Minibinder design against a phage tail protein

A proline set within a helix marks this site on a phage tail protein. Nonpolar side chains surround it, with a lysine next door, several acidic residues around the rim and a loop to one side.

The target sequence, which may be one domain of the protein, is: MLTINTNGKVLELKFGLGELNAVDKALGLEIEKINLGEGFEMLVPKLQTANPLALAKIIPALTLNQPGRPKTEDEVLEVLKAVKEQFGSLQAFCDAVLNEMKHHFLTQDLVKDIEVTVPTQTTVQ

The starting design is an 80-residue minibinder: SDEEIVEEIREMLERIRYGARDTEDGMLLSHFKTGRILRRRIGSLPPEVKQRIKDLVREFFRTGDPEPVLDFVRYVLRHN

Predicted complex (target, then binder):
């Protein structure tokens, strides 16, 4: 289980069909004439580069039905700040996400050949 | 077969290069999908193979010529 702690809330990253469909839609619009599911495939290379603009699309998708889901640009920015504080860097967060994907049925094959060193997630408080 | 894999990769590379609005995204997707297609046959790819594919995909996006990528894919399939 991978979580983000922000403003006294806990956002759990989920990798179910709804969340991954939201990823596919959010990342697929960057490639004209993309095949269905290629936005979902982009999740891995976007996490590997730790692009903050990509994370701004990924985090709302993976938290789709969470009560504390960031919905505005300002809310997304606050989550990114919390992520950097909690994990030490955006790259460390992305590595944690890639490692977490190995434990989910729908994403495990996508990340099967990816080696990541995952720092221990530290929850302050 | 090897040539079926090579043709699948060719078609994917040409489609993505033609359709990608952002060249960096097109290269990232192309590199990632090339690796995924190869892993169906080879299981895992050494880091130097992954890096070489990435470099060749970048060259393909610059030149439009997929043959250097496909020649390396043939080499990898033949020796793994």
């Amino acid at each position: 289980m991978l979580t983000i702690n922000t403003n006294g809330k806990v956002l759990e990253l989920k990798f179910g069909l709804g969340e991954l469909n939201a990823v596919d839609k959010a990342l697929g619009l960057e490639i004209e004439k993309i095949n269905l599911g290629e936005g979902f495939e982009m999740l891995v290379p976007k996490l590997q580069t730790a692009n903050p603009l990509a994370l701004a699309k990924i985090i709302p998708a993976l938290t789709l039905n969470q009560p504390g889901r960031p919905k505005t640009e300002d809310e997304v920015l606050e989550v990114l700040k919390a992520v950097k504080e909690q994990f030490g860097s955006l790259q460390a967060f992305c590595d944690a996400v890639l490692n977490e994907m190995k434990h989910h049925f729908l994403t495990q094959d996508l990340v099967k050949d990816i080696e990541v060193t995952v720092p221990t997630q530290t929850t302050v408080q | 077969s090897d040539e079926e894999i090579v043709e699948e990769i060719r078609e994917m590379l040409e489609r993505i290069r033609y359709g990608a609005r952002d060249t960096e995204d097109g290269m990232l997707l192309s590199h990632f999908k090339t690796g995924r297609i190869l892993r169906r046959r080879i299981g895992s790819l050494p880091p130097e193979v992954k890096q070489r594919i990435k470099d060749l995909v970048r060259e393909f996006f610059r030149t439009g010529d997929p043959e250097p990528v496909l020649d390396f894919v043939r080499y990898v399939l033949r020796h793994n």

The proline is the target's P45. The binder's second helix lies across it and the neighboring E38, E41 and M42, while the end of the first helix and the following loop meet the target's L29 to E32. All structures and binding changes described here are computed from predicted interfaces, and none is measured. Each mutant is made from the best design so far and compared with it.

Y18S with K33R is predicted to be strongly deleterious. In the starting design, the binder's Y18, on the first helix, only grazes the target's K33, while the binder's own K33, on the second helix, forms salt bridges with the target's E38 and E41. The mutant has no reliable bound pose. Arginine keeps the charge but may fit poorly between the glutamates, although the serine could also be responsible.

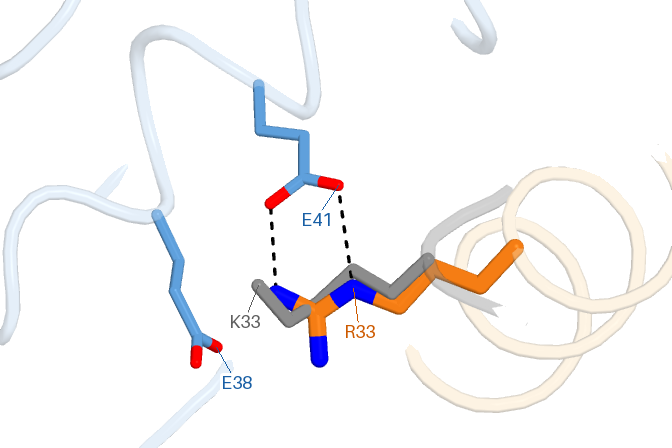
The binder's K33R beside the target's E38 and E41, with the old side chain in gray, the new one in orange and target residues in blue. In every panel, a dashed line is a polar contact in that particular model; a bond that most other predictions lack is treated as absent in the text.

The pair R21Y and R36F is also predicted to be highly deleterious. The binder's loop residue R21 hydrogen-bonds to the backbone of the target's L29 and rests against E30. On the second helix, R36 pairs with the target's E41 and touches L110. Aromatic rings remove positive charge facing an acidic surface, which may be why the mutant cannot be placed with confidence.

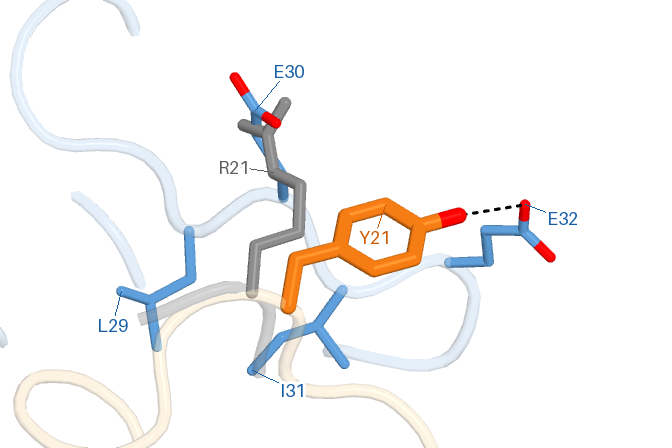
The binder's R21Y beside the target's L29 to E32.

For R21K with D25E, the prediction is strongly deleterious. The binder's D25, on the second helix, lies against the target's M42 and forms a salt bridge with K46, despite the nearby negative charge of E30. Both changes preserve charge, yet no dependable complex emerges, suggesting that length or shape matters at one or both positions.

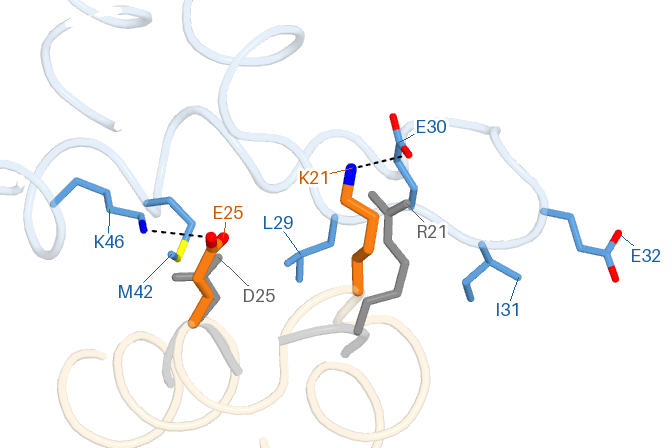
The binder's D25E and R21K with the target's L29 to E32, M42 and K46.

L28Q with S44P is predicted to be beneficial, and both changes are carried forward. On the binder's second helix, Q28 keeps the leucine's packing against the target's P45 and adds a hydrogen bond to K46. Glutamine plausibly suits this border between nonpolar and charged surface. The binder's loop position 44 only brushes the target's D113 before and after, and the binder's L45 loses its backbone hydrogen bond to that aspartate. The new bond to K46 could explain the gain, but neither change is tested alone.

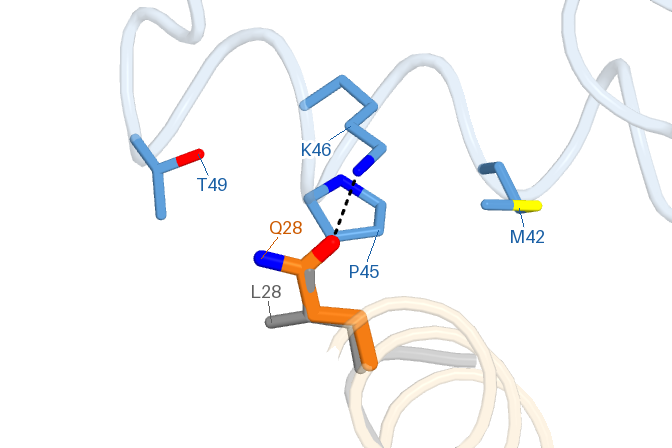
The binder's L28Q with the target's M42, P45, K46 and T49.

Combining R21K with I37M is predicted to be severely deleterious. In the best design so far, R21 lies against the target's E30 and shares a backbone hydrogen bond with it, while the binder's I37, on the second helix, has no lasting target contact. The mutant's pose is uncertain. Lysine can make the same backbone bond, so the cause may be the lost arginine side chain or an effect of methionine on the binder's fold.

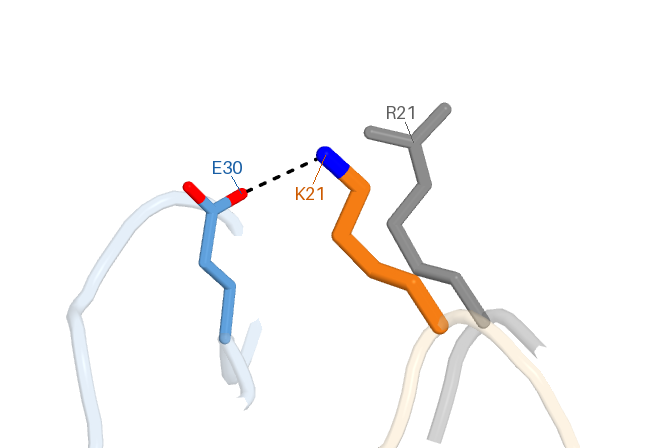
The binder's R21K next to the target's E30.

Q28Y and F32L together give a strongly deleterious prediction. The binder's F32, midway along the second helix, nestles among the target's E41, V44, P45 and L110. Leucine probably fills that space less fully, and tyrosine may be unable to reproduce the glutamine's bond to the target's K46. Without a trustworthy pose, the new contacts are unknown.

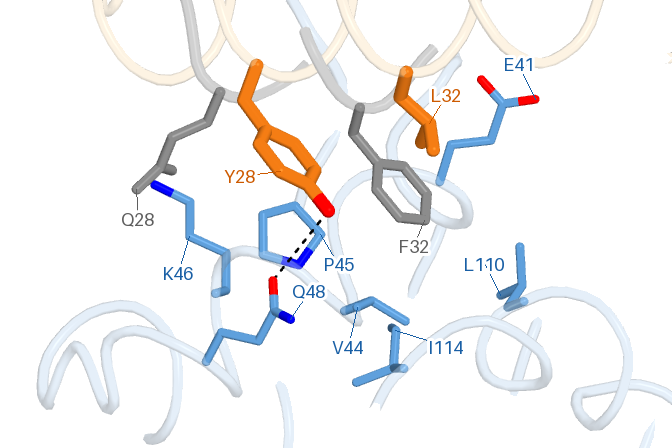
The binder's F32L and Q28Y among the target's E41, V44, P45, K46 and L110.

The mutant carrying R15N and P44H is predicted to be highly deleterious. From the binder's first helix, R15 forms a salt bridge with the target's E38 and a hydrogen bond to the backbone of the target's K33, whereas P44 hardly meets the target. No clear binding mode remains. Asparagine, short and uncharged, cannot make the salt bridge, though the loop change may contribute too.

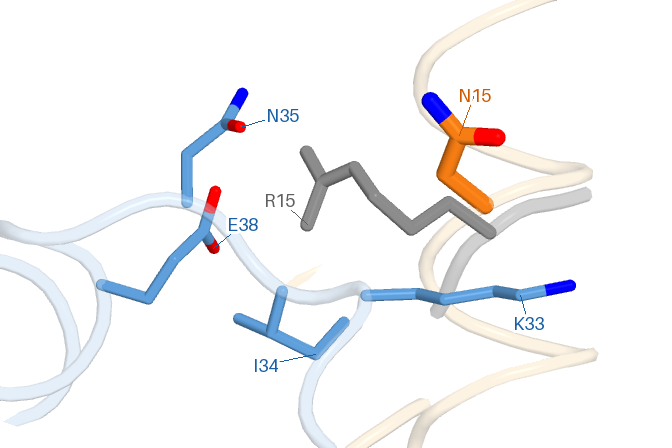
The binder's R15N near the target's K33, I34, N35 and E38.

Y18A alone is predicted to be beneficial and is kept. The tyrosine by now leans on the target's K33, and alanine gives up that contact. Elsewhere, the binder's D22, Q28 and P44 gain packing against the target's E30, K46 and D113, respectively, and the binder's D25 no longer sits close to the like charge of E30. Removing the large ring may let the binder settle more comfortably.

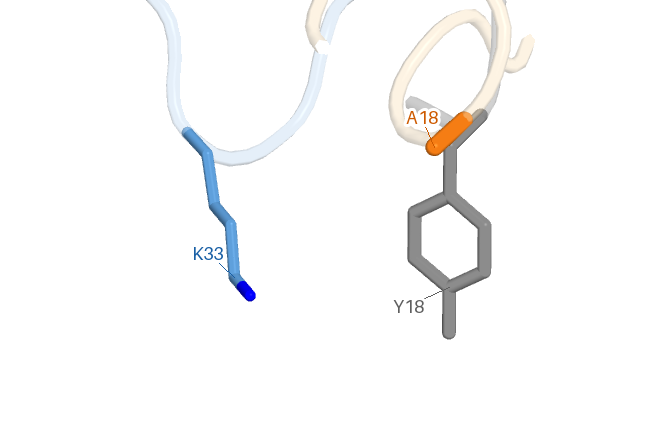
The binder's Y18A beside the target's K33.

E8A with G26R is predicted to be strongly deleterious. The binder's E8, on the first helix, makes no consistent target contact, and G26, on the second, just reaches the target's I31. The mutant has no convincing pose. Arginine may be too large for the space around the glycine, but an effect of E8A cannot be excluded.

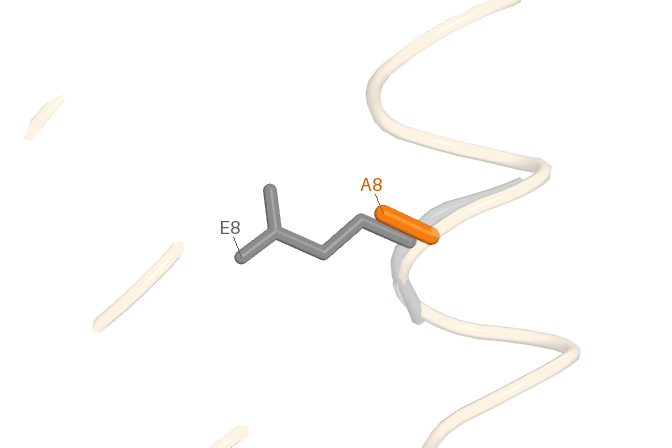
The binder's E8A laid onto the earlier design's pose, with no target residue close enough to draw.

With R21T and F32L, the predicted effect is severely deleterious. At this stage the binder's R21 has a salt bridge to the target's E32 as well as its backbone bond to E30. Threonine cannot supply that charge, and leucine offers less surface to the target's V44, P45 and L110. Either loss could account for the unresolved pose.

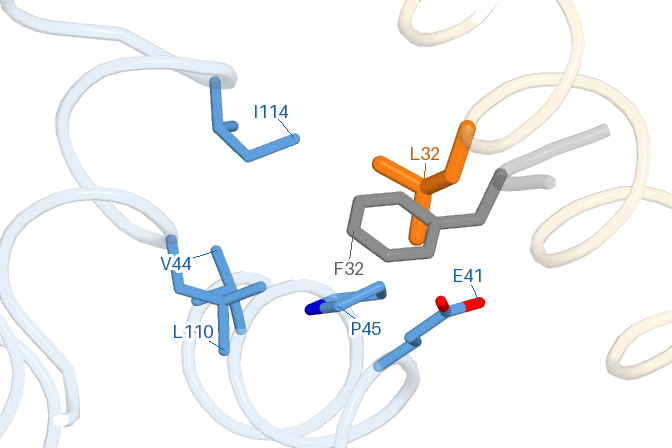
The binder's F32L among the target's E41, V44, P45, L110 and I114.

D22R with H31D is predicted to be beneficial, and both join the best design so far. In the binder's loop, R22 only skims the target's E30, where aspartate packed against it. Position 31, on the second helix, has no stable target contact in either form. The binder's R21 lets go of the target's E32 and regains its bond to the backbone of the target's L29, while the binder's D25 again approaches the like charge of E30. Positive charge may suit this acidic stretch, but the contacts do not clearly explain the gain or assign it to either change.

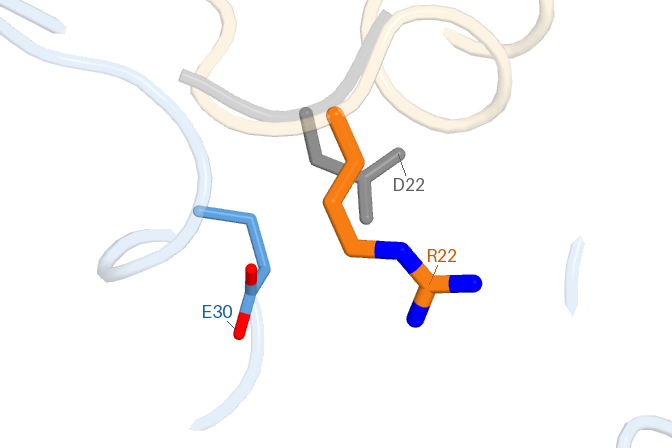
The binder's D22R next to the target's E30.

The changes L29M and R36K are predicted to be highly deleterious. The binder's L29, on the second helix, fits among the target's I31, E38 and M42, and its R36 lies along the target's E41 and L110, forming a salt bridge with the glutamate. Both replacements are chemically mild, yet the complex becomes uncertain, so at least one position seems to need a particular shape.

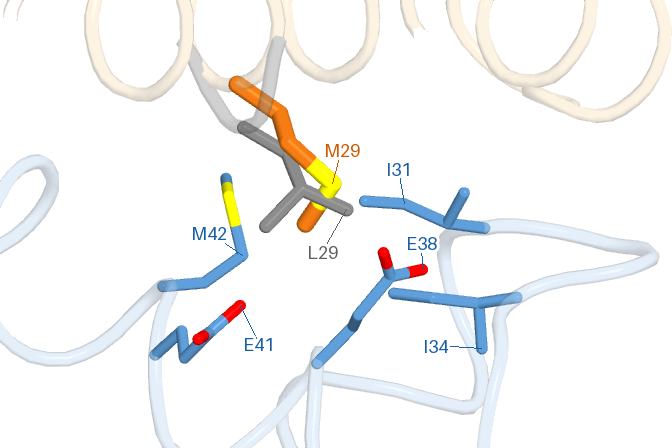
The binder's L29M among the target's I31, I34, E38, E41 and M42.

R15E plus R21I yields a strongly deleterious prediction. Glutamate puts a negative charge where the binder's R15 paired with the target's E38. Isoleucine puts a branched, uncharged side chain where R21 bonded to the backbone of the target's L29 and E30. Repulsion and loop distortion are both plausible, with no reliable pose to distinguish them.

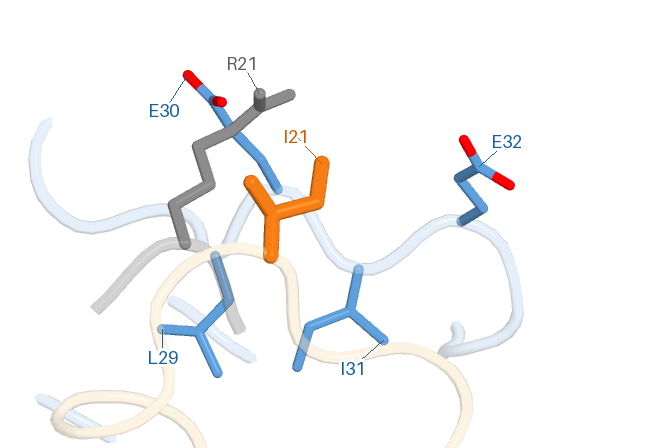
The binder's R21I beside the target's L29 to E32.

On its own, F32P is predicted to be severely deleterious. It removes the ring that covers the target's V44, P45 and L110, and the binder no longer finds a definite position. Proline also lacks the backbone hydrogen that a helix needs, so damage to the fold may add to the lost packing.

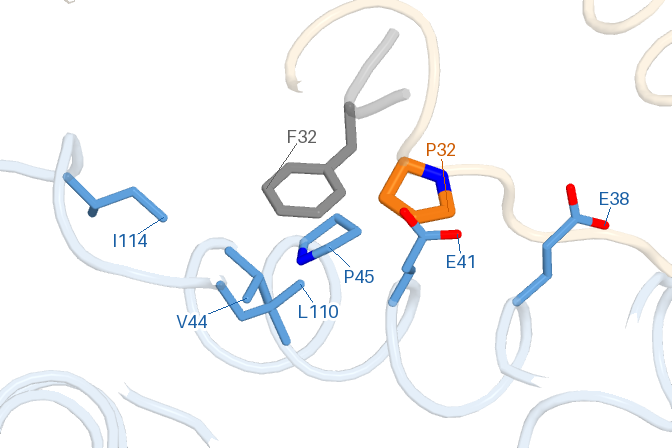
The binder's F32P laid onto the earlier design's pose, near the target's E41, V44, P45 and L110.

The prediction for D25P is likewise strongly deleterious. The aspartate rests on the target's E30 and M42 and pairs with K46. Proline cannot form that salt bridge and may disturb the early part of the second helix, and the resulting pose is unreliable.

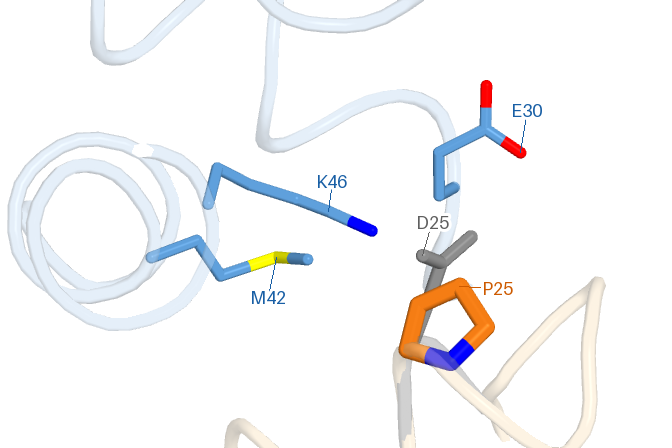
The binder's D25P laid onto the earlier design's pose, with the target's E30, M42 and K46.

F32L by itself is predicted to be highly deleterious. Leucine is nonpolar and favors helices, yet the mutant has no well-defined pose. The patch formed by the target's E41, V44, P45 and L110 therefore seems to need the size or flat face of phenylalanine. This change may have been enough to undermine the earlier pairs that include it.

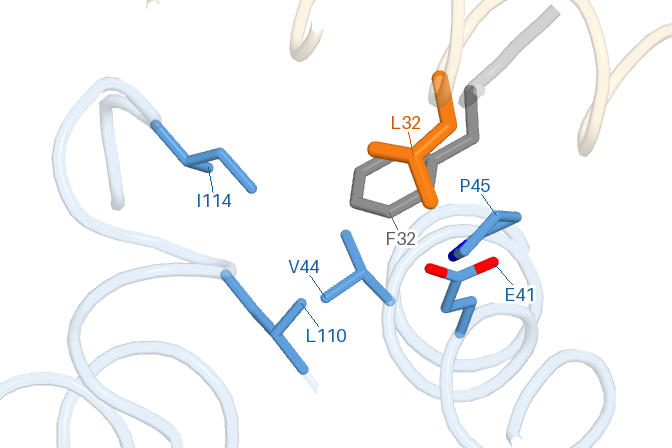
The binder's F32L facing the target's E41, V44, P45, L110 and I114.

Pairing R21K with D25M is predicted to be strongly deleterious. Methionine could in principle lie against the target's M42, but it forfeits the salt bridge to K46, while lysine may not reproduce the arginine's hold on the target's L29 and E30. No firm pose results, and the two effects cannot be separated.

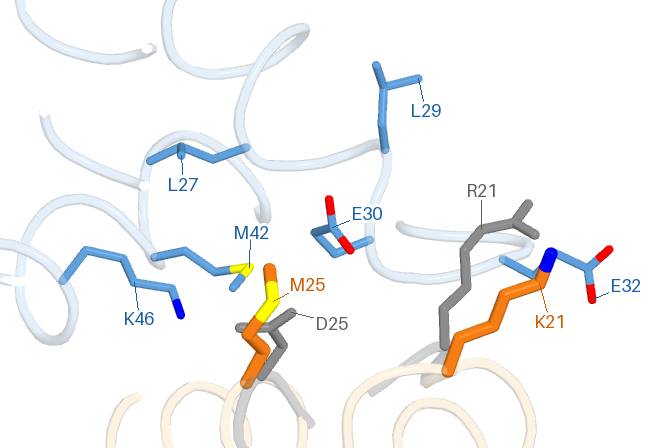
The binder's D25M and R21K laid onto the earlier design's pose, near the target's L29, E30, E32, M42 and K46.

For A20G, the predicted effect is severely deleterious. This loop alanine only lightly touches the target's E30 and I31, and glycine just grazes the target's L29, but the neighbors change considerably. The binder's G19 loses its backbone bond to the target's E32. The binder's R21 loses its bonds to the backbone of the target's L29 and E30, instead leaning on L29 and pairing with E38. The more flexible glycine probably lets the loop slip out of register, and the new salt bridge does not compensate.

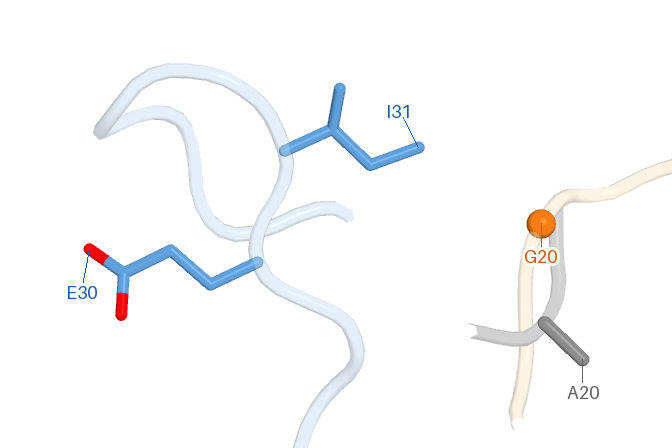
The binder's A20G beside the target's E30 and I31.

D25S is predicted to be strongly deleterious. Serine removes the like charge near the target's E30 but also the salt bridge to K46, and the binder cannot be placed reliably. The attraction appears to outweigh the repulsion. Because glutamate also fares poorly here, although only alongside R21K, the length of aspartate may matter as well as its charge.

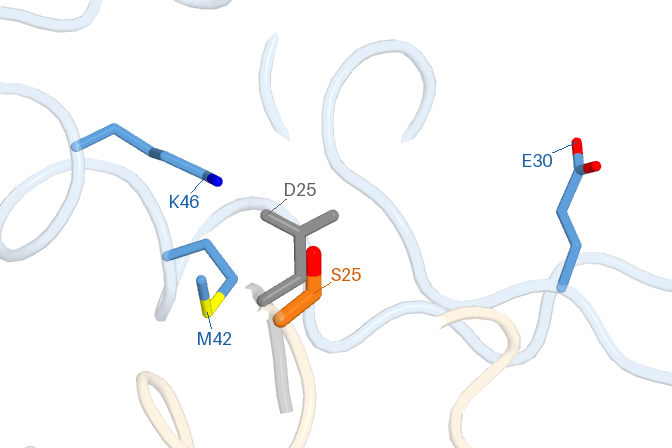
The binder's D25S with the target's E30, M42 and K46.

The best design overall carries Y18A, D22R, L28Q, H31D and S44P. Together these are predicted to be strongly beneficial relative to the start, and the interface is modelled with confidence.

Its sequence is: SDEEIVEEIREMLERIRAGARRTEDGMQLSDFKTGRILRRRIGPLPPEVKQRIKDLVREFFRTGDPEPVLDFVRYVLRHN

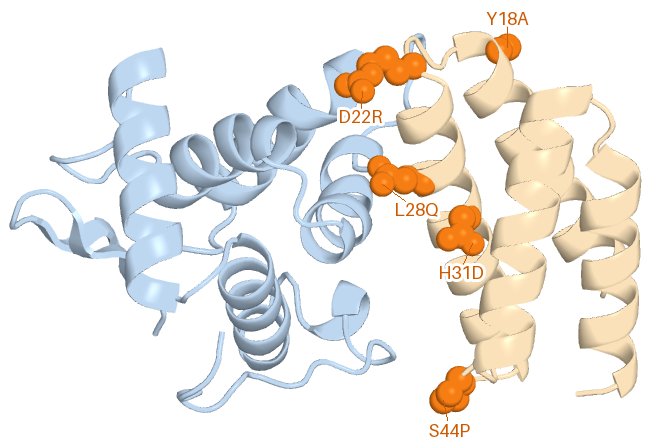
The whole final complex, with the target in pale blue, the binder in pale orange and side chains that differ from the start as orange spheres.

Against this target, the predictions favor a binder helix with phenylalanine at 32 over the target's V44, P45 and L110, and aspartate at 25 paired with the target's K46. They also favor alanine over glycine at 20, apparently to keep the binder's G19 and R21 bonded to the target's backbone. Single changes support each of these preferences, as they do alanine over tyrosine at 18.

On the weaker evidence of paired changes, the predictions favor glutamine at 28 beside the target's P45 and K46, leucine at 29 against the target's I31 and M42, and arginine at 21. They also favor keeping the binder's positive R15, K33 and R36 opposite the target's E38 and E41. The binder's R39 pairs with the target's D113 but is untested. The changes to avoid are shrinking the central ring, removing the charge at 25, loosening the loop and putting proline on the contact face of the helix, and even swaps that preserve charge at the interface deserve caution.